Engineer: This site on dynein light chain mixes an acidic helix with nonpolar patches and an exposed strand. How does an antibody pair up those charges while also fitting the greasy parts?

The target sequence: MSERKAVIKNSDMNTDMQEDAVHTAAAATEKYQVEKDIAAFVKKDFDRKYGSTWHCIVGKHFGSYVTHETQNFIYFYLDGRAFLLFKSG

The starting Fv, heavy then light: VH: EVKLEESGGGLVQPGGSMKLSCAASGFTFRYRILNWVRQSPEKGLEWVAEIRSPFYNYAIYYAESVKERFTILRDDSKSSVYLQMNSLRAEDTGIYYCSRMLVLYQEPPIPFFNVWGAGTTVTVSS VL: DIQMTQSPTSLSASVGETVTITCRTSENIDNYLTWYQQKQGKSPQVLVYNANNLADGVPSRFSGSGSGTQYSLKINSLQPEDFGTYYCQHFYSNPYTFGGGTKLEIK

Modelled complex:
């Protein structure tokens, strides 16, 4: 009935991390409505699991240019909303 | 680091019951799809059952050969998946593996069993 | 159910040789094919997913190819640790069926 759709557009994460990113975002959108709070949830979850410092941007449309640590970058869509998640610290 | 550990196997008579357990560690258990796969010399590897994550509304699937006799269960608070096996038959004899499916979210999505436990042996003797 | 037919059932080869194992499917599986290695007394371990992608940590001497109903696993320059049994499996639909295995033995 309510099928969720996730698509990874670009990532250098290992496969476990990629699945974690999608599911953390899904959990965040179930708990929070405001994109700032969704981004905070995802960033904090990744800081706890993979060490600081992570950054997360959530929205419908945005451009970005970032520098990130190798194997710690993902850009994906979840239910039509873009998520940028990367480690840079 | 990532680990699945099965337990609960042993010898059982036809018609009997047995419950297998699989304890997981080293990953976020509630985000993963878990499966049971069995192996015997006669049939080789045979998929048995699948329980999906909240992302998929906890959907459950069974192989036709075990449907209505086996029940897959998960307890996310204990990072564990179980297989309740009832009305056991000789053909259910084998090594039972717990496996974790990973889904790569590409177009289309790509699933595969990327982590397996060491297995637990079930012997149904007639 | 989708039948998975592996060939050969067994083969013997020497360290340094190149071998190819095939998996034929009874219907198109759109590259939803995974190759596993199982060493004696151990559980299967993923080698290749989606027909031609190496799993994390798998040596580049392994490669997968094929499409539709015919798939292959190639092992270049065999090493002592490569001997064991190899299985294919599809993920196109339930049930996820496996091939019968190919036992690779040292000559």
């Amino acid at each position: 009935m309510s099928e969720r759709k996730a698509v990874i557009k670009n990532s250098d994460m290992n496969t476990d991390m990629q699945e974690d990113a999608v599911h953390t975002a899904a959990a965040a959108t179930e708990k929070y409505q405001v994109e700032k709070d969704i981004a905070a949830f995802v960033k904090k979850d990744f800081d706890r699991k993979y060490g600081s410092t992570w950054h997360c941007i959530v929205g419908k449309h945005f451009g970005s240019y970032v520098t990130h640590e190798t194997q710690n970058f993902i850009y994906f869509y979840l239910d039509g909303r873009a998520f940028l998640l990367f480690k840079s610290g | 680091e990532v680990k699945l550990e099965e337990s609960g196997g042993g010898l059982v008579q036809p018609g009997g019951s047995m419950k297998l357990s699989c304890a997981a560690s080293g990953f976020t258990f509630r985000y993963r799809i878990l499966n049971w796969v069995r192996q015997s010399p006669e049939k080789g590897l045979e998929w048995v059952a699948e329980i999906r994550s909240p992302f998929y509304n906890y959907a459950i699937y069974y192989a036709e050969s075990v449907k209505e006799r086996f029940t897959i269960l998960r307890d996310d608070s204990k990072s564990s998946v179980y297989l309740q096996m009832n009305s056991l038959r000789a053909e259910d004899t084998g090594i039972y593996y717990c496996s974790r499916m990973l889904v790569l979210y590409q177009e289309p999505p790509i699933p595969f069993f990327n982590v397996w436990g060491a297995g637990t042996t079930v012997t149904v003797s007639s | 159910d989708i039948q998975m037919t592996q060939s050969p059932t067994s083969l013997s080869a020497s360290v340094g040789e190149t071998v190819t194992i095939t998996c034929r499917t009874s219907e198109n599986i759109d590259n939803y094919l995974t190759w596993y290695q199982q060493k004696q007394g151990k559980s299967p371990q993923v080698l290749v997913y989606n027909a031609n992608n190496l799993a994390d940590g798998v040596p580049s001497r392994f490669s997968g190819s094929g499409s539709g109903t015919q798939y292959s696993l190639k092992i270049n320059s065999l090493q002592p640790e490569d001997f064991g049994t190899y299985y294919c499996q599809h993920f196109y639909s339930n049930p996820y069926t496996f091939g019968g295995g190919t036992k690779l033995e040292i000559k």

Analyst: Numbering runs sequentially along each chain. Initially, heavy Arg32 and Arg100 meet the acidic residues, heavy Phe55 covers a nonpolar patch, and heavy Tyr105 pairs with the strand. Every structure and outcome here is computed, not measured.

Engineer: Are heavy Y31S, R32K, L102Q and Y105W an upgrade on the start?

Analyst: No, a predicted downgrade, with no reliable placement on the target. Heavy Arg32's salt bridges to target Glu19 and Asp20 and heavy Tyr105's hydrogen bond to target His23 are among the contacts at stake, but no single mutation can be blamed.

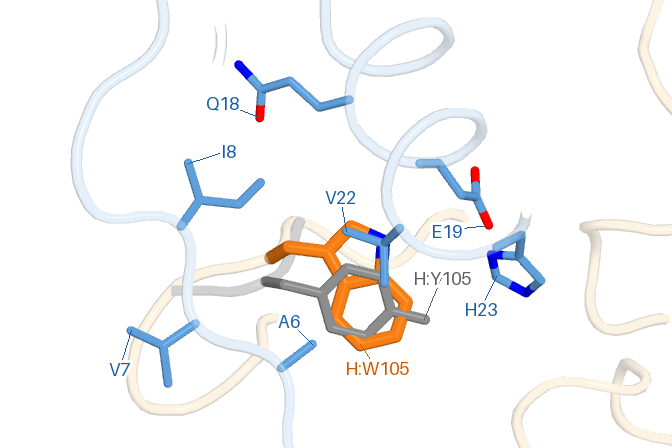
Heavy Y105W near target Ile8, Val22 and His23, with the old side chain gray, the new one orange and the target blue. Here and below, any dashes link polar atoms that lie close in one sampled model; only those that persist from model to model count as bonds in the text.

Engineer: Is binding better after heavy R32N, F55V and Y56Q with light D56H, or not?

Analyst: It's predicted to be worse, and the binding position is uncertain. Asparagine lacks heavy Arg32's charge, and valine offers less surface than heavy Phe55 did to target Val22 and Leu78. Light Asp56, which hydrogen-bonded to target Thr15, also goes.

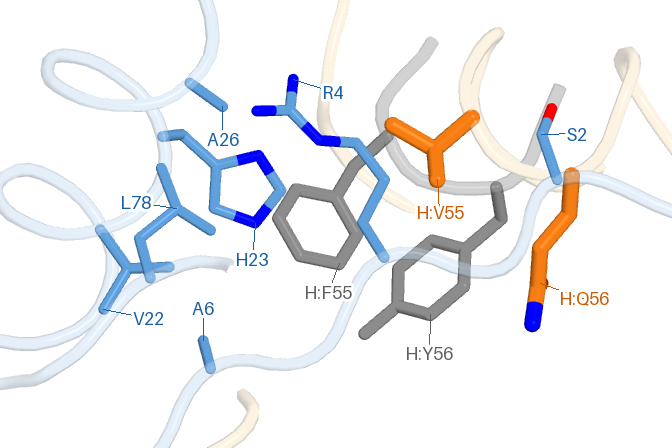
Heavy F55V and Y56Q, overlaid on the earlier pose, near target Val22, His23 and Leu78.

Engineer: Do heavy F55L and N57D leave binding unchanged?

Analyst: No, predicted binding goes down. Leucine replaces the ring on the nonpolar patch, and aspartate adds charge where heavy Asn57 grazed target Ser2. Without a trustworthy pose, their effects can't be separated.

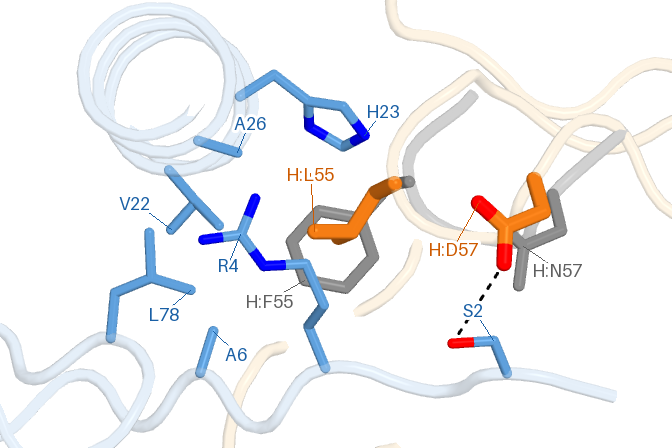
Heavy F55L and N57D near target Ser2, Val22 and Leu78.

Engineer: Do heavy P54R, L102V, Q106K and F112Y improve on the start?

Analyst: Yes, a predicted upgrade, and this variant becomes the current lead. Heavy Arg54 forms a salt bridge with target Glu30, which proline never engaged. Heavy Val102 keeps target Thr15 but loses Glu19, while heavy Lys106 and Tyr112 brush target Ile8 and Thr15 respectively. The bridge may help, but the credit is shared.

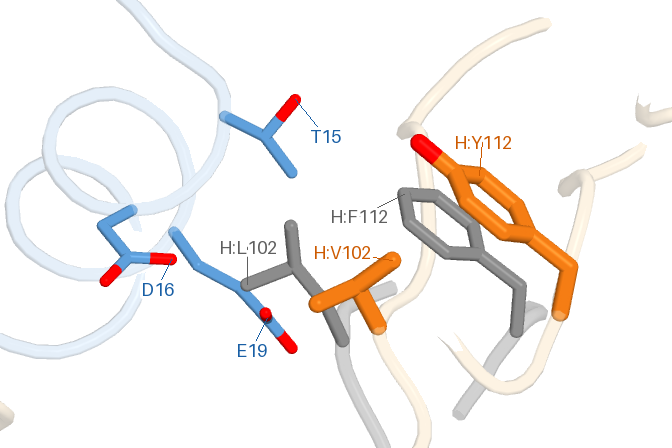
Heavy L102V and F112Y near target Thr15, Asp16 and Glu19.

Engineer: Is binding better with heavy T28Y and Y112S?

Analyst: No, it's worse in the prediction. Heavy Tyr28 trades threonine's hydrogen bond to target Lys49 for bonds to Asp45, and rests against both. But heavy Ser112 loses target Thr15, and heavy Glu107 loses a salt bridge to target Lys9. New hydrogen bonds don't guarantee a gain.

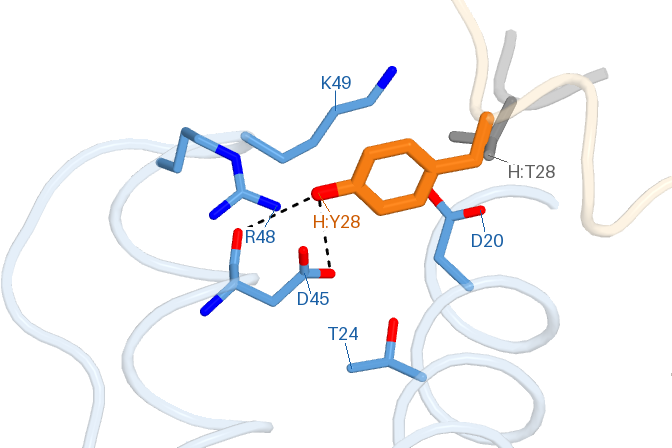
Heavy T28Y near target Asp45 and Lys49.

Engineer: Does binding stay the same with heavy F55L and P111I?

Analyst: No, predicted binding goes up, and both carry forward. Heavy Leu55 keeps target Arg4, His23 and Ala26 but releases Val22 and Leu78. Heavy Ser53 gains a hydrogen bond to target His23, and heavy Leu104 takes over from Tyr105 against the side of target Ile8. Heavy Ile111 has no lasting contact, so it may reshape the loop. F55L's earlier setback came with a different partner and background.

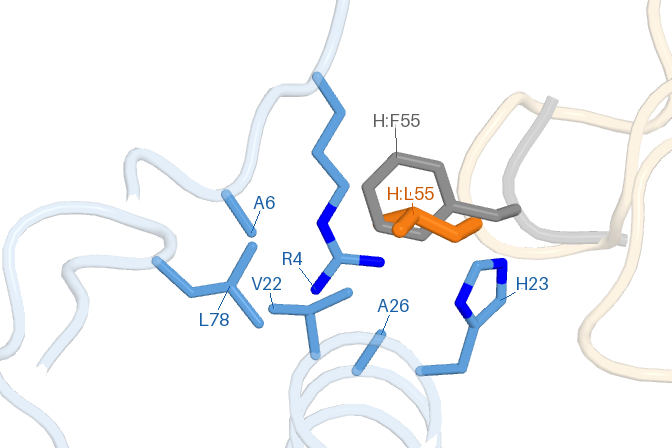
Heavy F55L near target Arg4, His23 and Ala26.

Engineer: Is heavy R32A an upgrade over the current lead?

Analyst: No, a large predicted downgrade. Arginine bridged target Glu19 and Asp20 and hydrogen-bonded to the backbone of Asp16; alanine reaches none of them. Heavy Thr28 and Tyr31 lose contacts too. As a lone mutation, it suggests that this long, positive side chain anchors its loop to the acidic helix.

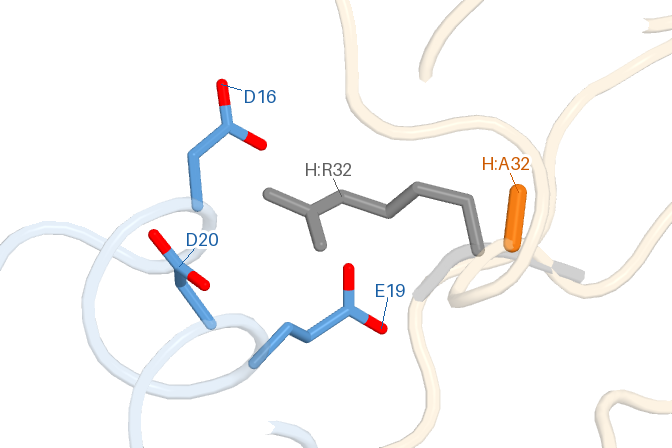
Heavy R32A near target Asp16, Glu19 and Asp20.

Engineer: Is binding better after heavy Y31F, S53G, L55Y and Y112N, or not?

Analyst: It's predicted to be much worse. Heavy positions 31 and 53 both lose hydrogen bonds to target His23, and heavy Asn112 leaves target Thr15. Heavy Tyr55 moves out of leucine's spot toward target Ala27 and Glu30. A new salt bridge from heavy Arg52 to target Glu3 apparently can't compensate.

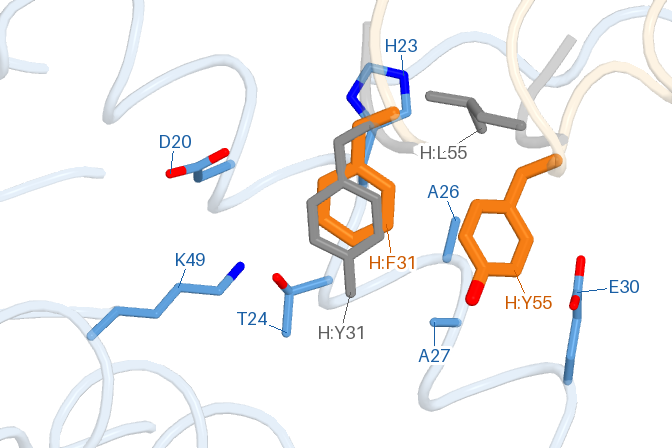
Heavy Y31F and L55Y near target His23, Thr24, Ala27 and Glu30.

Engineer: Do heavy R54Q, P108N and P109L with light D30N leave binding unchanged?

Analyst: No, it rises in the prediction, giving a new lead. Heavy Gln54 gives up the salt bridge but lies against target Ala26 and Glu30, so that charge pair appears dispensable. Heavy Val102 regains target Glu19. The other mutated residues make no consistent contact, though removing prolines may let the loop settle differently.

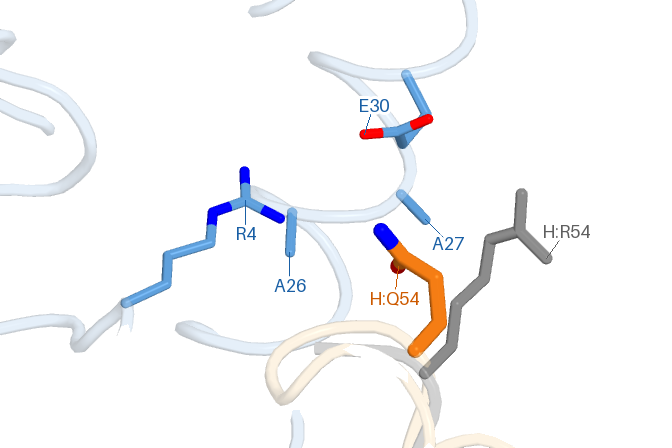
Heavy R54Q near target Ala26 and Glu30.

Engineer: Would heavy Y31N, R32K, L55N and V102H be an upgrade?

Analyst: No, a steep predicted downgrade, with no dependable pose. Polar side chains replace those lying against target His23, Ala26 and Thr15. Lysine keeps heavy Arg32's charge but lacks its broad hydrogen-bonding group. Any of these could matter.

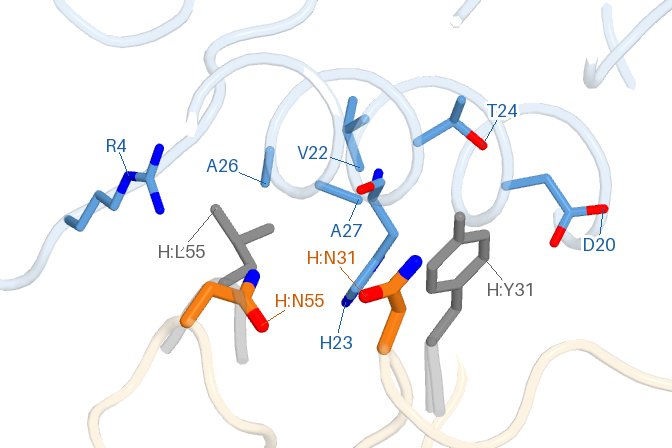
Heavy L55N and Y31N, overlaid on the earlier pose, near target His23, Thr24 and Ala26.

Engineer: Do heavy F27I, Q54N, L55R and Y105F make binding better?

Analyst: No, far worse as modelled, and the placement is unresolved. Heavy Leu55 sat against target Arg4, so arginine there might be repelled. Heavy Asn54 has less reach toward target Glu30 than glutamine had. Both explanations are guesses.

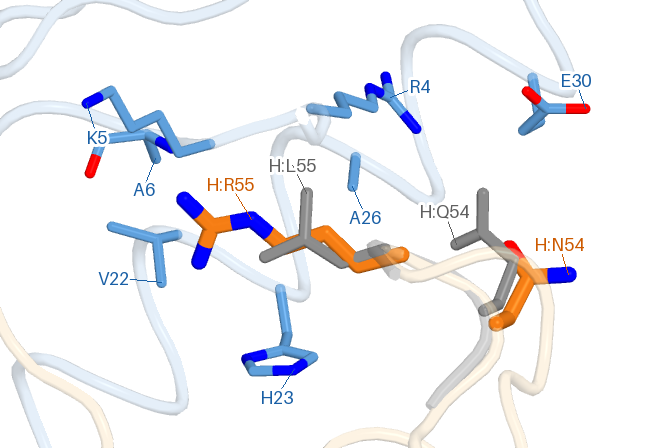
Heavy L55R and Q54N, overlaid on the earlier pose, near target Arg4, Ala26 and Glu30.

Engineer: Is binding unchanged by heavy T28G, Y31F, R32L and Y105G?

Analyst: No, predicted binding falls sharply, and no convincing complex emerges. Leucine cannot make heavy Arg32's salt bridges, which fits the alanine result. The glycines also remove side chains that met target Lys49 and Lys5, and may loosen the loops.

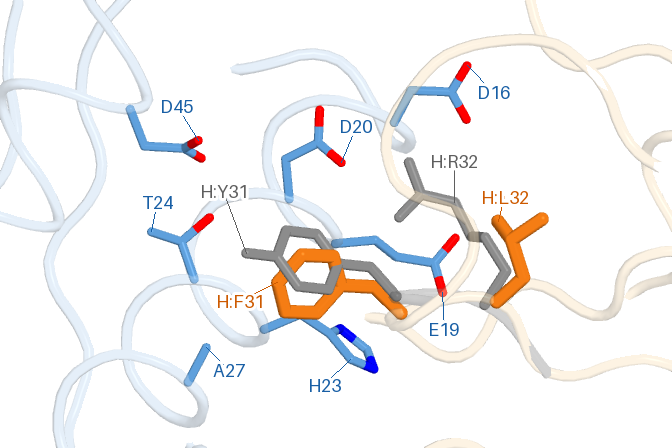
Heavy Y31F and R32L, overlaid on the earlier pose, near target Glu19, Asp20 and His23.

Engineer: Is heavy Y112L alone an upgrade?

Analyst: No, it's a major predicted downgrade. Tyrosine only skimmed target Thr15, and leucine loses that touch, which hardly explains the drop. Perhaps an aromatic ring here supports the heavy CDR3 loop. That would fit the variants carrying serine or asparagine, which also did worse.

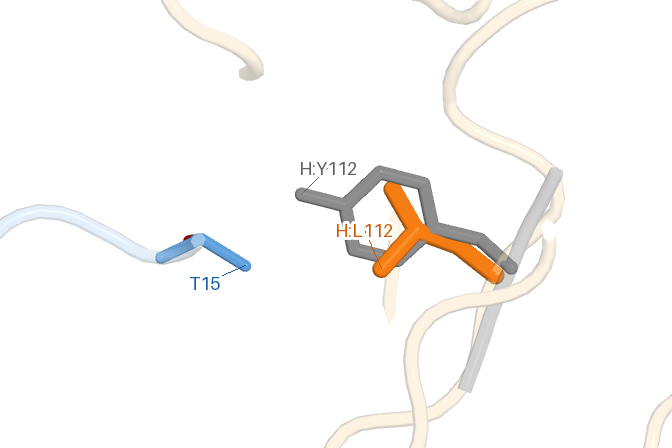
Heavy Y112L near target Thr15.

Engineer: Is binding better after heavy T28S, V102Y, L104R and Y105R, or not?

Analyst: It's expected to be far worse, and the pose can't be trusted. Heavy Leu104 nestled against target Ile8, Gln18 and Glu19, and heavy Val102 against Thr15 and Glu19. Bulkier or charged replacements may not fit, even with an acidic residue nearby.

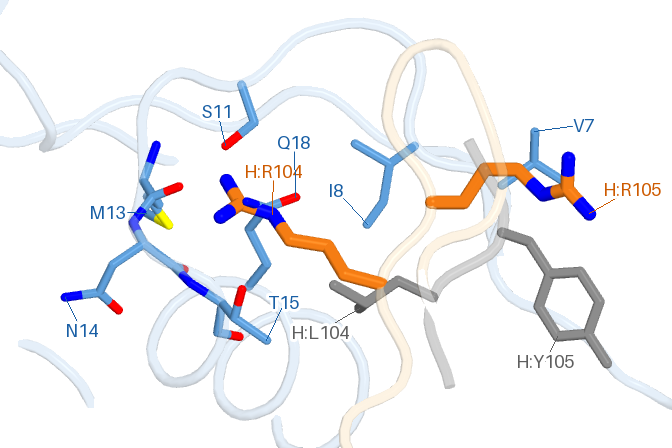
Heavy Y105R and L104R, overlaid on the earlier pose, near target Ile8, Thr15 and Gln18.

Engineer: Do heavy Y56F and R100D leave binding where it is?

Analyst: No, predicted binding drops a long way, with no credible placement. Heavy Arg100 formed a salt bridge with target Asp16, and aspartate would set like charges together. That seems the likelier cause, since heavy Tyr56 only grazed target Arg4 and His23, but neither mutation is isolated.

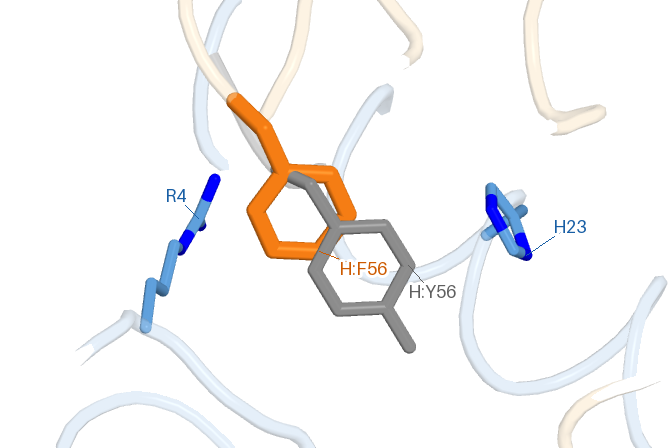
Heavy Y56F, overlaid on the earlier pose, near target Arg4 and His23.

Engineer: Is heavy S53T an upgrade over the current lead?

Analyst: Yes, a predicted upgrade, and it carries forward. Threonine keeps serine's hydrogen bond to target His23 and adds close contact with it, presumably through the extra methyl group. Heavy Arg32 shifts a salt bridge from target Glu19 to Asp16, and heavy Tyr56 settles against target Glu3.

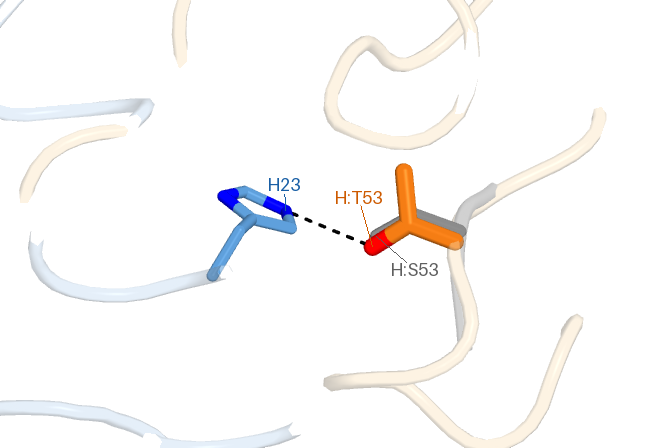
Heavy S53T beside target His23.

Engineer: Is binding better with heavy Q54M and Y105M?

Analyst: No, much worse in the prediction. Heavy Met54 adds target Ala27 to its neighbours. Heavy Met105 keeps the backbone pairing with target Ile8, while its side chain moves from Lys5 to Val7. The contacts don't explain so large a loss.

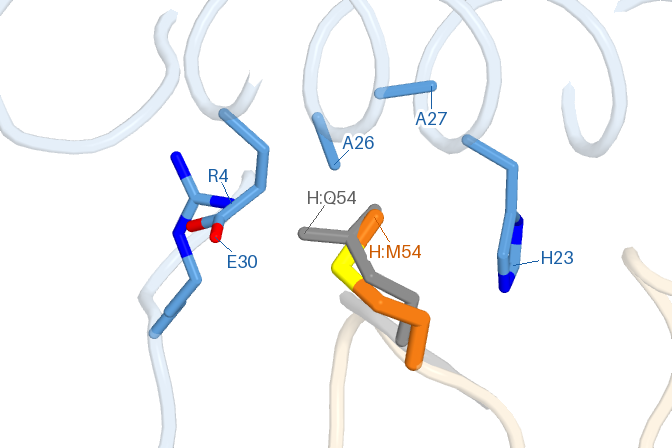
Heavy Q54M near target Ala26, Ala27 and Glu30.

Engineer: Do heavy T28V, R32Y, L55V and R100T leave binding unchanged?

Analyst: No, predicted binding goes far down, without a well-defined pose. Both arginines that paired with target Asp16 are gone, plausibly leaving the acidic patch unmatched. Valine also has less reach than heavy Leu55 had toward target Ala26.

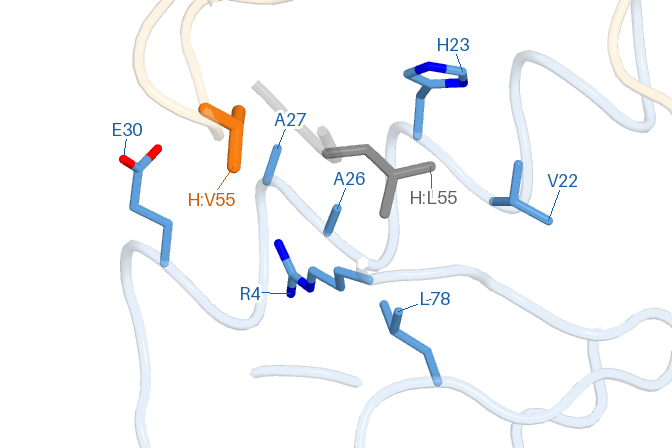
Heavy L55V, overlaid on the earlier pose, near target Arg4, His23 and Ala26.

Engineer: Which design comes out best overall?

Analyst: The current lead, with a confidently modelled interface and far better predicted binding than the start. It carries heavy S53T, P54Q, F55L, L102V, Q106K, P108N, P109L, P111I and F112Y, plus light D30N.

Its sequence: VH: EVKLEESGGGLVQPGGSMKLSCAASGFTFRYRILNWVRQSPEKGLEWVAEIRTQLYNYAIYYAESVKERFTILRDDSKSSVYLQMNSLRAEDTGIYYCSRMVVLYKENLIIYFNVWGAGTTVTVSS VL: DIQMTQSPTSLSASVGETVTITCRTSENINNYLTWYQQKQGKSPQVLVYNANNLADGVPSRFSGSGSGTQYSLKINSLQPEDFGTYYCQHFYSNPYTFGGGTKLEIK

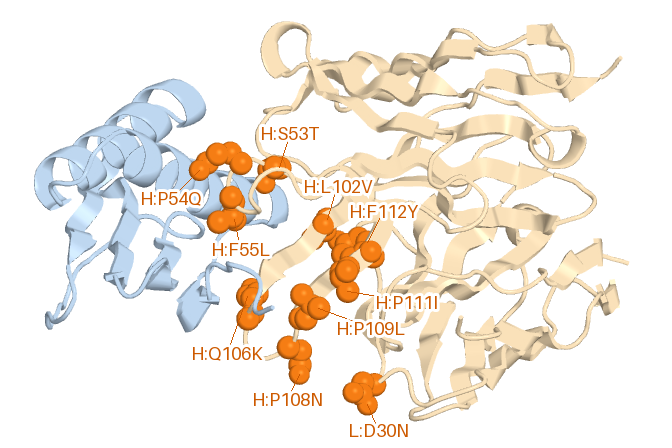
The final complex, with the target pale blue, the binder pale orange and side chains that differ from the start as orange spheres.

Engineer: So what does this target want from a binder?

Analyst: The predictions favor arginines at heavy 32 and 100 facing the acidic patch at target Asp16 and Asp20. Around target His23 and Ala26, they favor heavy Tyr31, Thr53, Gln54 and Leu55, combining hydrogen bonds with a close fit. They also favor aliphatic heavy Val102 and Leu104 against target Thr15 and Ile8, heavy Tyr105 pairing with the strand backbone, and an aromatic ring at heavy 112.

Single mutations support heavy Arg32, Thr53 and Tyr112; the rest is inferred from contacts and grouped changes. The predictions argue against stripping or reversing those positive charges, putting polar or charged side chains at heavy 55, and treating a residue as expendable just because it makes little contact.